Antibody changes against a Mobiluncus mulieris toxin

The starting design is an antibody Fv that sits on the toxin component of a Mobiluncus mulieris toxin-antitoxin system, mainly through its heavy-chain loops. All structures and outcomes here are computed, and no statement about binding has been tested by experiment.

Target sequence: MSKIIPSAYKHGFTDADILCAWDNYVWQIVEVQEPPKVIRLGYDSKARALEVGGVFDSEDWLIIHAMKARKKYLQQVPMPVRGYLL

Starting design: VH: QVQLVQSGAEVKETGESLNISCKVSGNPFPILFVSWVRQMPGNGLEWMGRIFVRASQKNYRPSFQGHVTISADKSTSTAYLQWRSLKASDTAMYYCARIDFDRGYVGSSAPIFDIWGQGTMVTVSS VL: EIVMTQSPLTLPVTPGAPASISCRSSQSSDYSDGYYYPDWYLQKPGQSPQLLIYLTSKRFSGVPDRFSGSGSGTDFTLKISRVEAEDVGVYYCMQIYEYPDFGQGTRLEIK

Here is the predicted structure of the unmutated complex.
């Protein structure tokens, strides 16, 4: 169960694009373990590679961030997976 | 229910062209990566290459680069493997396989060949 | 490209007995990101390959717990605690560095 908050729309992606990348991620980076804060690297419905940030709030994921995936996150992907994001 | 259905067996002669297909039906995800895997008679599995169907982005094992062409039609979710000029050494079973990502516990994701087509036998005679 | 070397190439097993298949990689999979290989696939007679184990030791959905994987560095093992008739087929290890590279296969047979 995911809820998108206003900050996630800053870069102009739609609900559908954000949720597509969030639900169908290729790699997830953990920024904070407890409560979980993550960056998911996935493709939206238009085959654009997005970074989507979320925080788990006891019962729900709050999607707080969405934009075109940046190099700093793509570089953290291990070699066997990296070819699916470039 | 996701299925990969391949085109039927082929009997060809050296020098002929060939196009075999792998249609993906029932895929619930907007992301679709399809690999081609060769199995020569009595031998093991060889990964040939893959395609991101929606973007037509492809990667080849270097030994297959220039010998086959991988392509896709995103409107039909169909991947293709093509030869311009078949050789007797192309006689093999050819599988397509979907690549999915196991989204395990935090900080991991594994590309896996989770669903395979039934195979296409290609026989090339001199 | 990495070379995956399996042993034995043929493994006759009495039903109910344990089986062990070895796979050696020409390149270490000791990644600091905790991403360990290989995967293991089974091709039953007349069938397409099917996934058994991935990330060295994780069982794919529906795979019986008599199958287990282990290893590190260049040496990996698939174990079957009690072989059943339905386990007959060719087992392949596979590792990705840049490209998927399969081992040559181990044919498990009931004797």
């Amino acid at each position: 169960m995911s809820k998108i908050i206003p900050s996630a729309y800053k870069h102009g992606f739609t609900d559908a694009d954000i949720l597509c990348a969030w639900d169908n991620y290729v790699w997830q980076i953990v920024e904070v373990q407890e409560p979980p804060k993550v960056i998911r690297l996935g493709y939206d419905s238009k085959a654009r590679a997005l970074e989507v940030g979320g925080v788990f709030d006891s019962e729900d994921w709050l999607i707080i961030h969405a934009m075109k995936a940046r190099k700093k996150y793509l570089q953290q992907v291990p070699m066997p997976v990296r070819g699916y994001l470039l | 229910q996701v299925q990969l259905v391949q085109s039927g067996a082929e009997v060809k002669e050296t020098g002929e062209s060939l196009n075999i297909s792998c249609k993906v039906s029932g895929n619930p995800f907007p992301i679709l990566f399809v690999s081609w895997v060769r199995q020569m008679p009595g031998n093991g599995l060889e990964w040939m290459g893959r395609i991101f169907v929606r973007a037509s982005q492809k990667n080849y094992r270097p030994s297959f680069q220039g010998h086959v062409t991988i392509s896709a039609d995103k409107s039909t979710s169909t991947a293709y493997l093509q030869w311009r000029s078949l050789k007797a050494s192309d006689t093999a079973m050819y599988y397509c396989a979907r690549i999915d990502f196991d989204r395990g516990y935090v900080g991991s994701s594994a590309p896996i060949f989770d669903i395979w087509g039934q195979g296409t036998m290609v026989t090339v005679s001199s | 490209e990495i070379v995956m070397t399996q042993s034995p190439l043929t493994l006759p097993v009495t039903p109910g007995a344990p089986a062990s298949i070895s796979c050696r990689s020409s390149q270490s999979s000791d990644y600091s990101d905790g991403y360990y290989y290989p995967d293991w696939y089974l091709q039953k007679p007349g069938q397409s390959p099917q996934l058994l184990i991935y990330l060295t030791s994780k069982r794919f959905s529906g795979v019986p717990d008599r199958f287990s994987g282990s290893g590190s560095g260049t040496d990996f093992t698939l174990k079957i605690s009690r072989v059943e008739a339905e386990d007959v087929g060719v087992y392949y290890c596979m590792q990705i560095y840049e490209y998927p590279d399969f081992g040559q296969g181990t044919r498990l047979e009931i004797k």

Numbering is sequential along each chain. Antibody residues are marked heavy or light, and unmarked residues belong to the target. Heavy F33, R50, I99, F101 and P111 gather around the target's helical Y84. Heavy R103 and S109 hydrogen-bond to the backbone from N24 to V26, heavy I31 and F52 meet Y43, and the light chain covers P78 and P80. Each step alters the parent, meaning the best design so far.

1. What follows from heavy F52→W + light Y37→V, when the phenylalanine lies against Y43 and A47 and the tyrosine has no stable target contact? The variant falls far below the parent in silico. It cannot be placed reliably on the target. Tryptophan may be too bulky beside Y43, though the light change could also contribute.

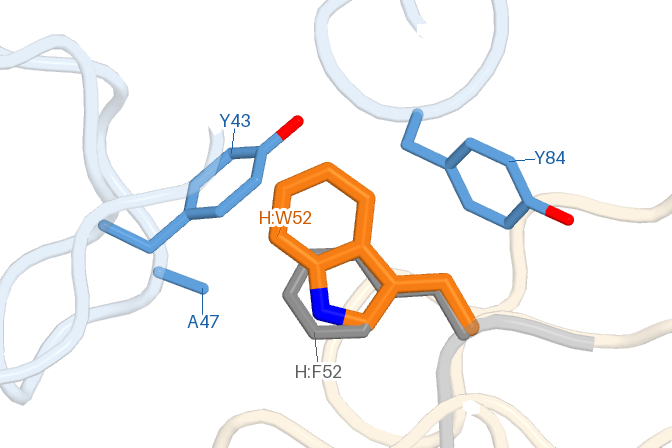
Heavy F52→W is overlaid on the parent's pose near target Y43, A47 and Y84, with the old side chain gray, the new one orange and target residues blue. The close-ups each come from a single predicted structure, whose polar contacts are dashed; the text counts only contacts that most of the models share.

2. Heavy P30 rests on C20 and N24, and heavy F33 on Y84, so how does heavy P30→R + heavy F33→H fare? The predicted loss is large, and the binding position becomes uncertain. Giving up proline's rigidity or putting a more polar ring beside Y84 could each be responsible.

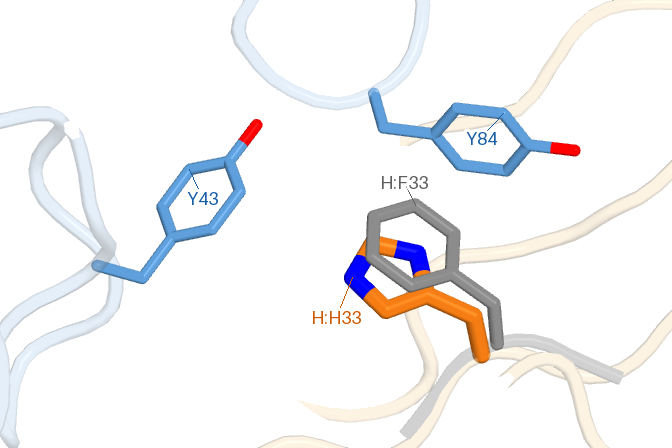
Heavy F33→H is shown with target Y43 and Y84.

3. What about heavy F33→T + heavy S108→L, replacing that same ring and a serine that skims W27 and Q28? By the model, this variant is far less likely to bind. No dependable complex emerges. Both replacements of heavy F33 accompany losses, suggesting that Y84 needs this aromatic neighbor, although neither is tested alone.

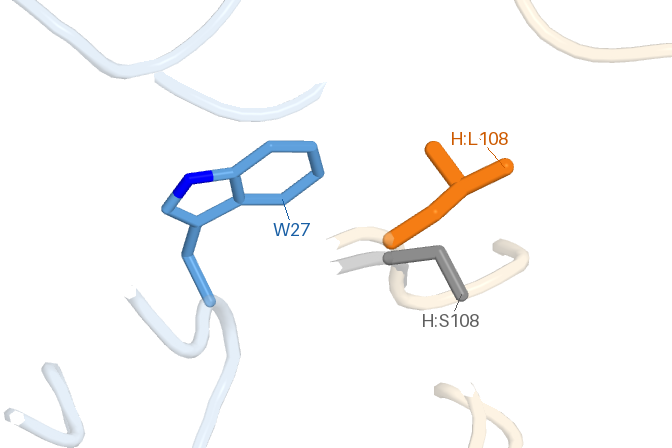
Heavy S108→L is shown beside target W27.

4. Heavy R50 lies along Y84, while heavy G107 grazes W27, Q28 and V30. How does heavy R50→V + heavy G107→A compare? It underperforms in silico, with no clear placement. Valine probably lacks the reach to cover Y84, and alanine may restrict a turn that glycine allows.

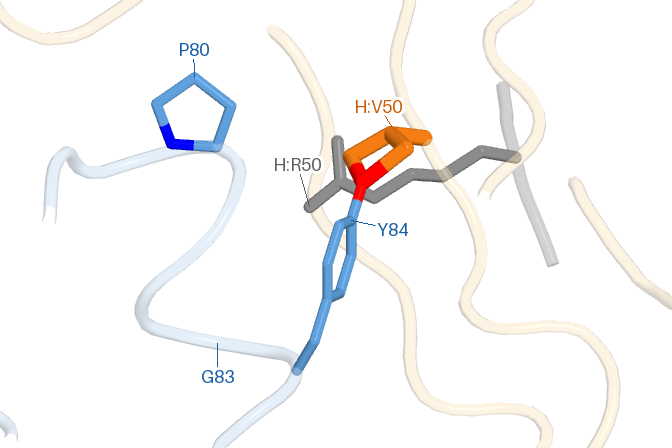
Heavy R50→V appears with target P80, G83 and Y84.

5. Heavy R54 hydrogen-bonds to the S45 backbone, heavy R103 to the backbone of N24 and Y25, and light Y35 touches P80. What does heavy R54→V + heavy R103→L + light Y35→F do? It brings a large predicted loss and leaves the complex unresolved. Valine and leucine cannot donate side-chain hydrogen bonds, which plausibly costs the loops their anchors.

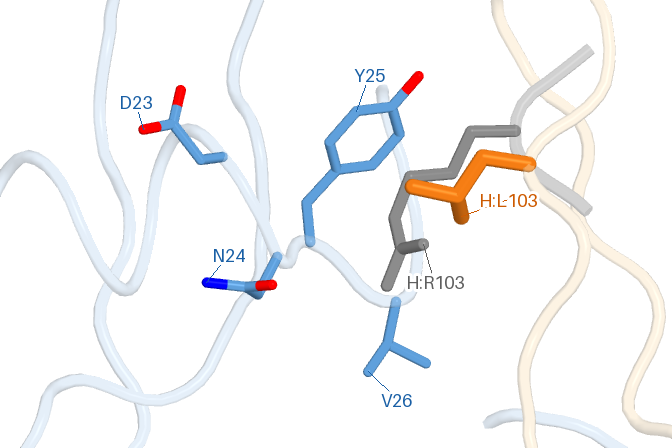
Heavy R103→L is shown near target D23, N24, Y25 and V26.

6. Heavy F101 bridges V26 and Y84, heavy S108 brushes W27, and heavy S109 meets W27 while bonding to the V26 backbone. Where does heavy F101→V + heavy S108→I + heavy S109→A land? Binding becomes less likely, by the model, and no trustworthy arrangement appears. A shorter bridge and the missing hydroxyls are possible causes.

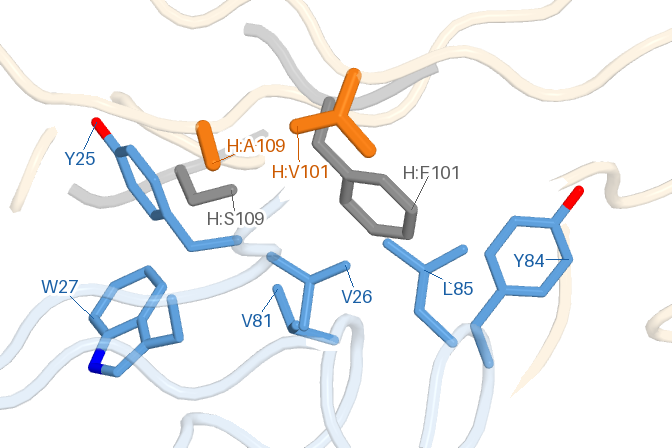
Heavy F101→V + heavy S109→A is shown with target V26, W27 and Y84.

7. Does heavy P30→N + light Y35→W matter, given the proline's contacts with C20 and N24 and the tyrosine's with P80? The prediction is essentially level, and the starting design remains the parent. The asparagine only grazes C20 and S45, while the tryptophan settles against W27. Either both positions are tolerant or the effects cancel.

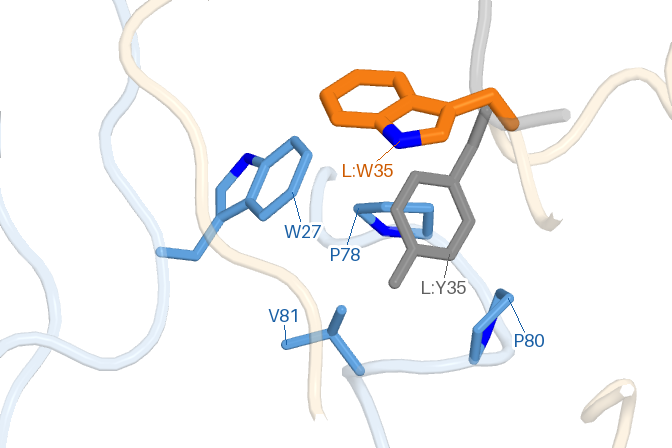
Light Y35→W is drawn among target W27, P78, P80 and V81.

8. What comes of heavy F52→I + light I96→A, shrinking the residue on Y43 and A47 and the one on P80? The pair outperforms the parent in silico and is carried forward. Heavy I52 keeps Y43, while light A96 scarcely reaches P80. Heavy I31 now meets A47, heavy F33 meets Y43, and heavy Q57 hydrogen-bonds to Y43. Less bulk may let these neighbors settle closer, but neither change can take sole credit.

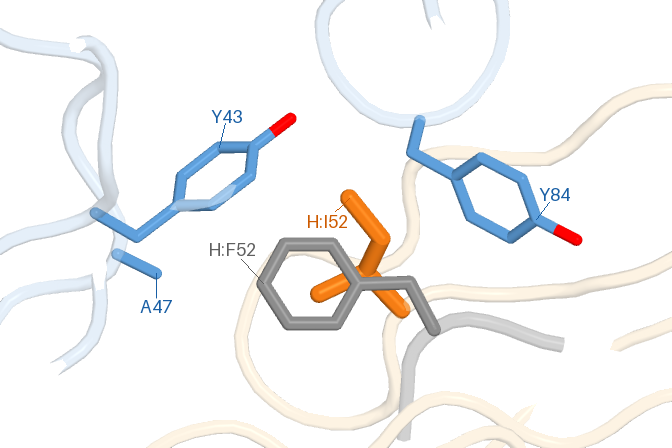
Heavy F52→I is shown with target Y43, A47 and Y84.

9. Heavy I99 touches Y84, heavy F101 spans V26 and Y84, and light Y97 now meets M79. How does heavy I99→Y + heavy F101→I + light Y97→P perform? A large predicted loss results, with no reliable placement. Redistributing bulk may spoil the fit around Y84, and proline may distort the light loop.

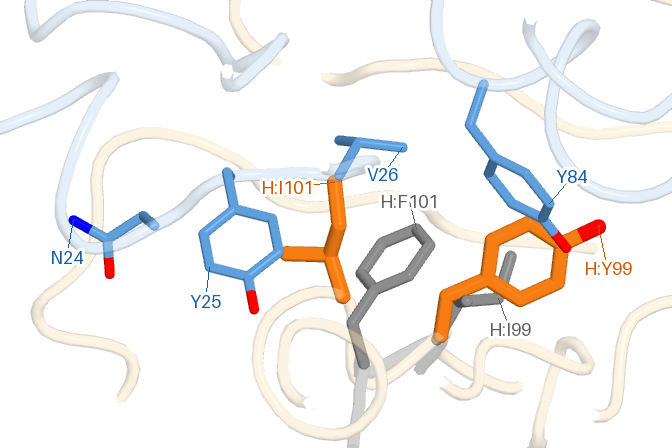
Heavy F101→I + heavy I99→Y is overlaid on the parent's pose near target N24, Y25, V26 and Y84.

10. What happens with heavy S109→T + light Y31→A, where the serine bonds to the V26 backbone and the tyrosine makes no lasting target contact? The model finds binding far less likely and cannot settle on a complex. Contacts do not explain this well. Threonine keeps a hydroxyl, so one possibility is that the tyrosine supports its own loop.

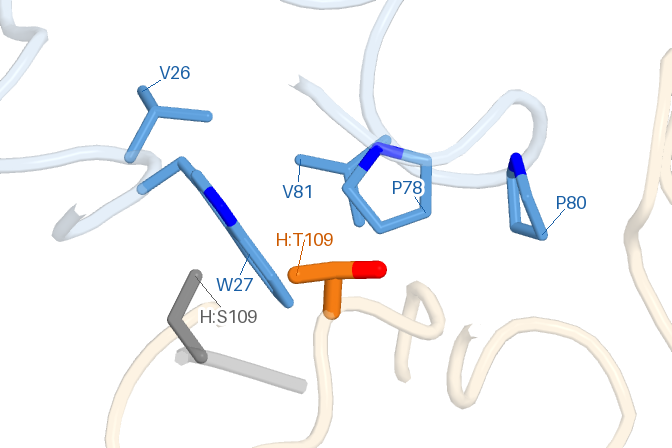
Heavy S109→T is overlaid on the parent's pose near target V26, W27 and V81.

11. With heavy S108 against W27 and heavy P111 against V81 and Y84, what does heavy S108→L + heavy P111→I yield? It underperforms by a wide margin in silico. The leucine hardly reaches W27, and the isoleucine keeps Y84 but loses V81. Heavy R50 gains a hydrogen bond to Y84, yet heavy I52 and Q57 let go of Y43. A reshaped loop may be shifting the whole interface.

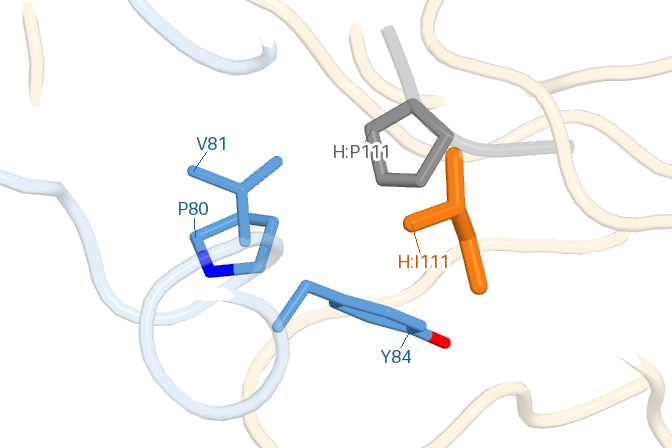
Heavy P111→I appears beside target P80, V81 and Y84.

12. Heavy A55 skims A47, and heavy I99 leans on Y84. How does heavy A55→S + heavy I99→V turn out? This is a predicted loss. The serine has no stable contact and the valine still reaches Y84. Heavy I52 moves from Y43 to Y84, heavy Q57 loses its bond to Y43, and heavy P30 leaves N24. The shorter valine may draw its neighbors out of position.

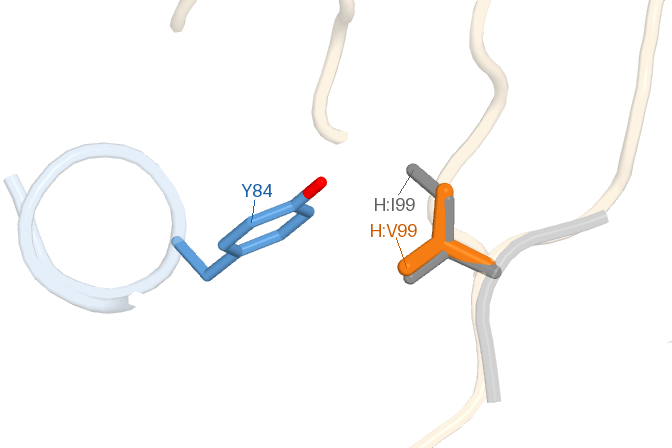
Heavy I99→V is shown against target Y84.

13. What is the effect of heavy I99→M + heavy P111→M, when both old residues touch Y84 and the proline also touches V81? The variant is much less likely to bind, by the model, and its placement is uncertain. Flexible methionines probably define the pocket for Y84 less well than a branched chain and a rigid ring.

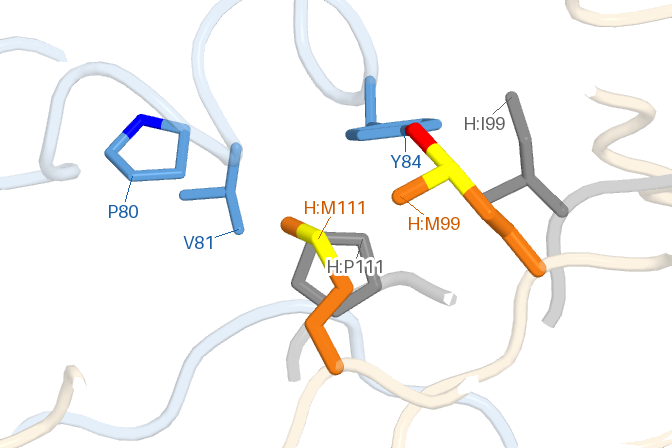
Heavy I99→M + heavy P111→M is shown with target P80, V81 and Y84.

14. How does heavy R50→Y + light E98→V do, replacing residues that contact Y84 and M79 respectively? The predicted loss is large. The tyrosine keeps Y84 and hydrogen-bonds to the G83 backbone, while the valine only brushes M79. Weaker coverage of M79 or the removed charges may matter, but the contacts hardly explain so steep a drop.

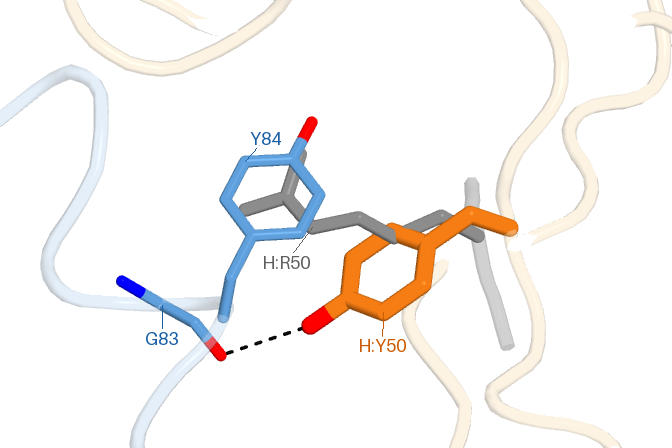
Heavy R50→Y is drawn with target G83 and Y84.

15. Heavy R54 and S109 bond to the backbone at S45 and V26 respectively, while heavy V106 now lacks a stable contact. What does heavy R54→Q + heavy V106→D + heavy S109→T bring? A predicted gain makes this the new parent. The glutamine rests on A47, and the aspartate finds no steady partner. The threonine keeps the V26 bond and lies against Y25, V26 and W27. Heavy R50 gains a hydrogen bond to Y84 as heavy Q57 loses its bond to Y43. Threonine's extra methyl may improve packing, which would point to light Y31→A as the trouble in step 10, though neither step isolates a change.

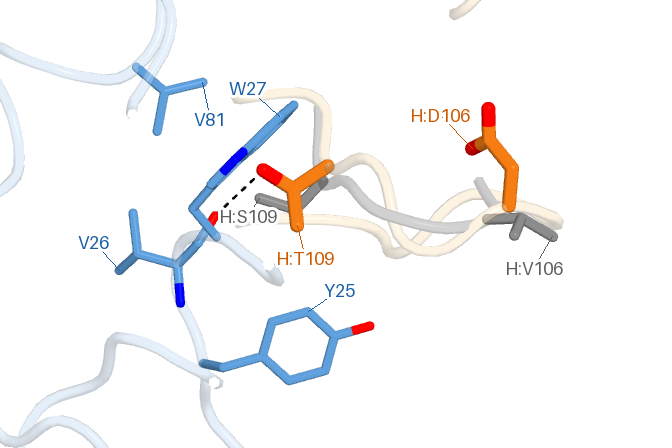
Heavy S109→T + heavy V106→D is shown with target Y25, V26, W27 and V81.

16. Heavy A55 now touches L86, and light P38 has no persistent target contact. What results from heavy A55→S + light P38→L? The variant outperforms the parent in silico and is kept. The serine only grazes A47, and the leucine makes no steady contact. Light Y37 gains V81, heavy R50 moves its hydrogen bond to the G83 backbone, and packing is lost between heavy Q57 and L86 and between light Y36 and P80. The benefit seems indirect. Since heavy A55→S also appears in the loss at step 12, relaxing the light loop by removing proline is a plausible cause.

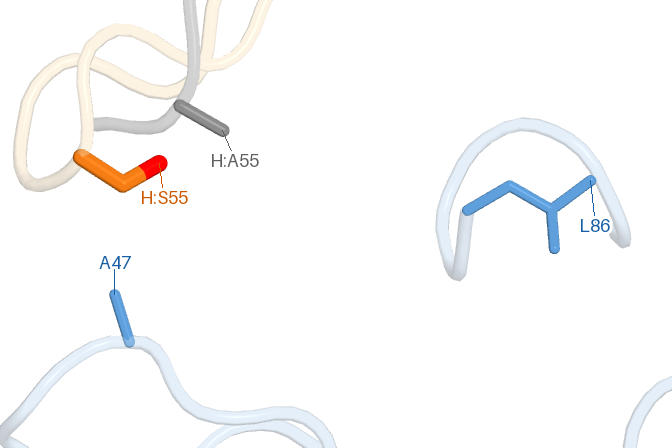
Heavy A55→S appears near target A47 and L86.

The best design comes from step 16 and is far more likely to bind than the start, by the model. It carries heavy F52→I + heavy R54→Q + heavy A55→S + heavy V106→D + heavy S109→T + light P38→L + light I96→A, and its interface is predicted with confidence.

Final design: VH: QVQLVQSGAEVKETGESLNISCKVSGNPFPILFVSWVRQMPGNGLEWMGRIIVQSSQKNYRPSFQGHVTISADKSTSTAYLQWRSLKASDTAMYYCARIDFDRGYDGSTAPIFDIWGQGTMVTVSS VL: EIVMTQSPLTLPVTPGAPASISCRSSQSSDYSDGYYYLDWYLQKPGQSPQLLIYLTSKRFSGVPDRFSGSGSGTDFTLKISRVEAEDVGVYYCMQAYEYPDFGQGTRLEIK

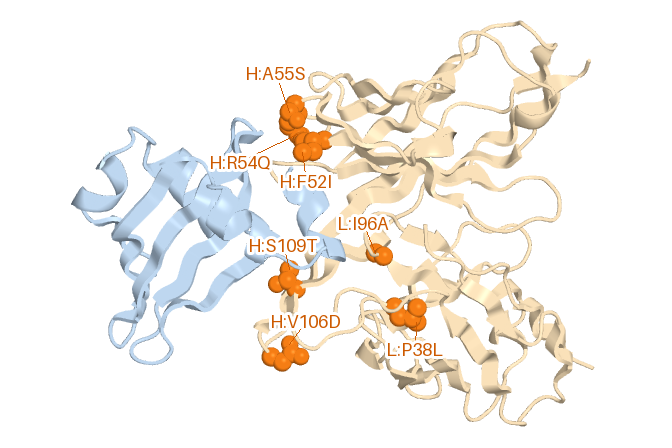
The whole final complex shows the target in pale blue and the binder in pale orange, with side chains that differ from the start as orange spheres.

The predictions favor a closely fitted pocket around target Y84, built from aromatic rings at heavy 33 and 101, isoleucine at heavy 99, proline at heavy 111 and a long arginine at heavy 50. Along N24 to W27, they favor a hydrogen-bond donor such as heavy R103 and a small branched residue such as heavy T109. Target Y43 appears to suit a medium hydrophobic side chain at heavy 52, while light Y37 covers P80 and V81 and light D30, Y97 and E98 surround M79.

Because the changes come in groups, the cautions are inferences. The predictions argue against resizing the Y84 pocket, adding bulk at heavy 52, making heavy 103 or 108 hydrophobic, and stripping light-loop tyrosines merely because they show no target contact.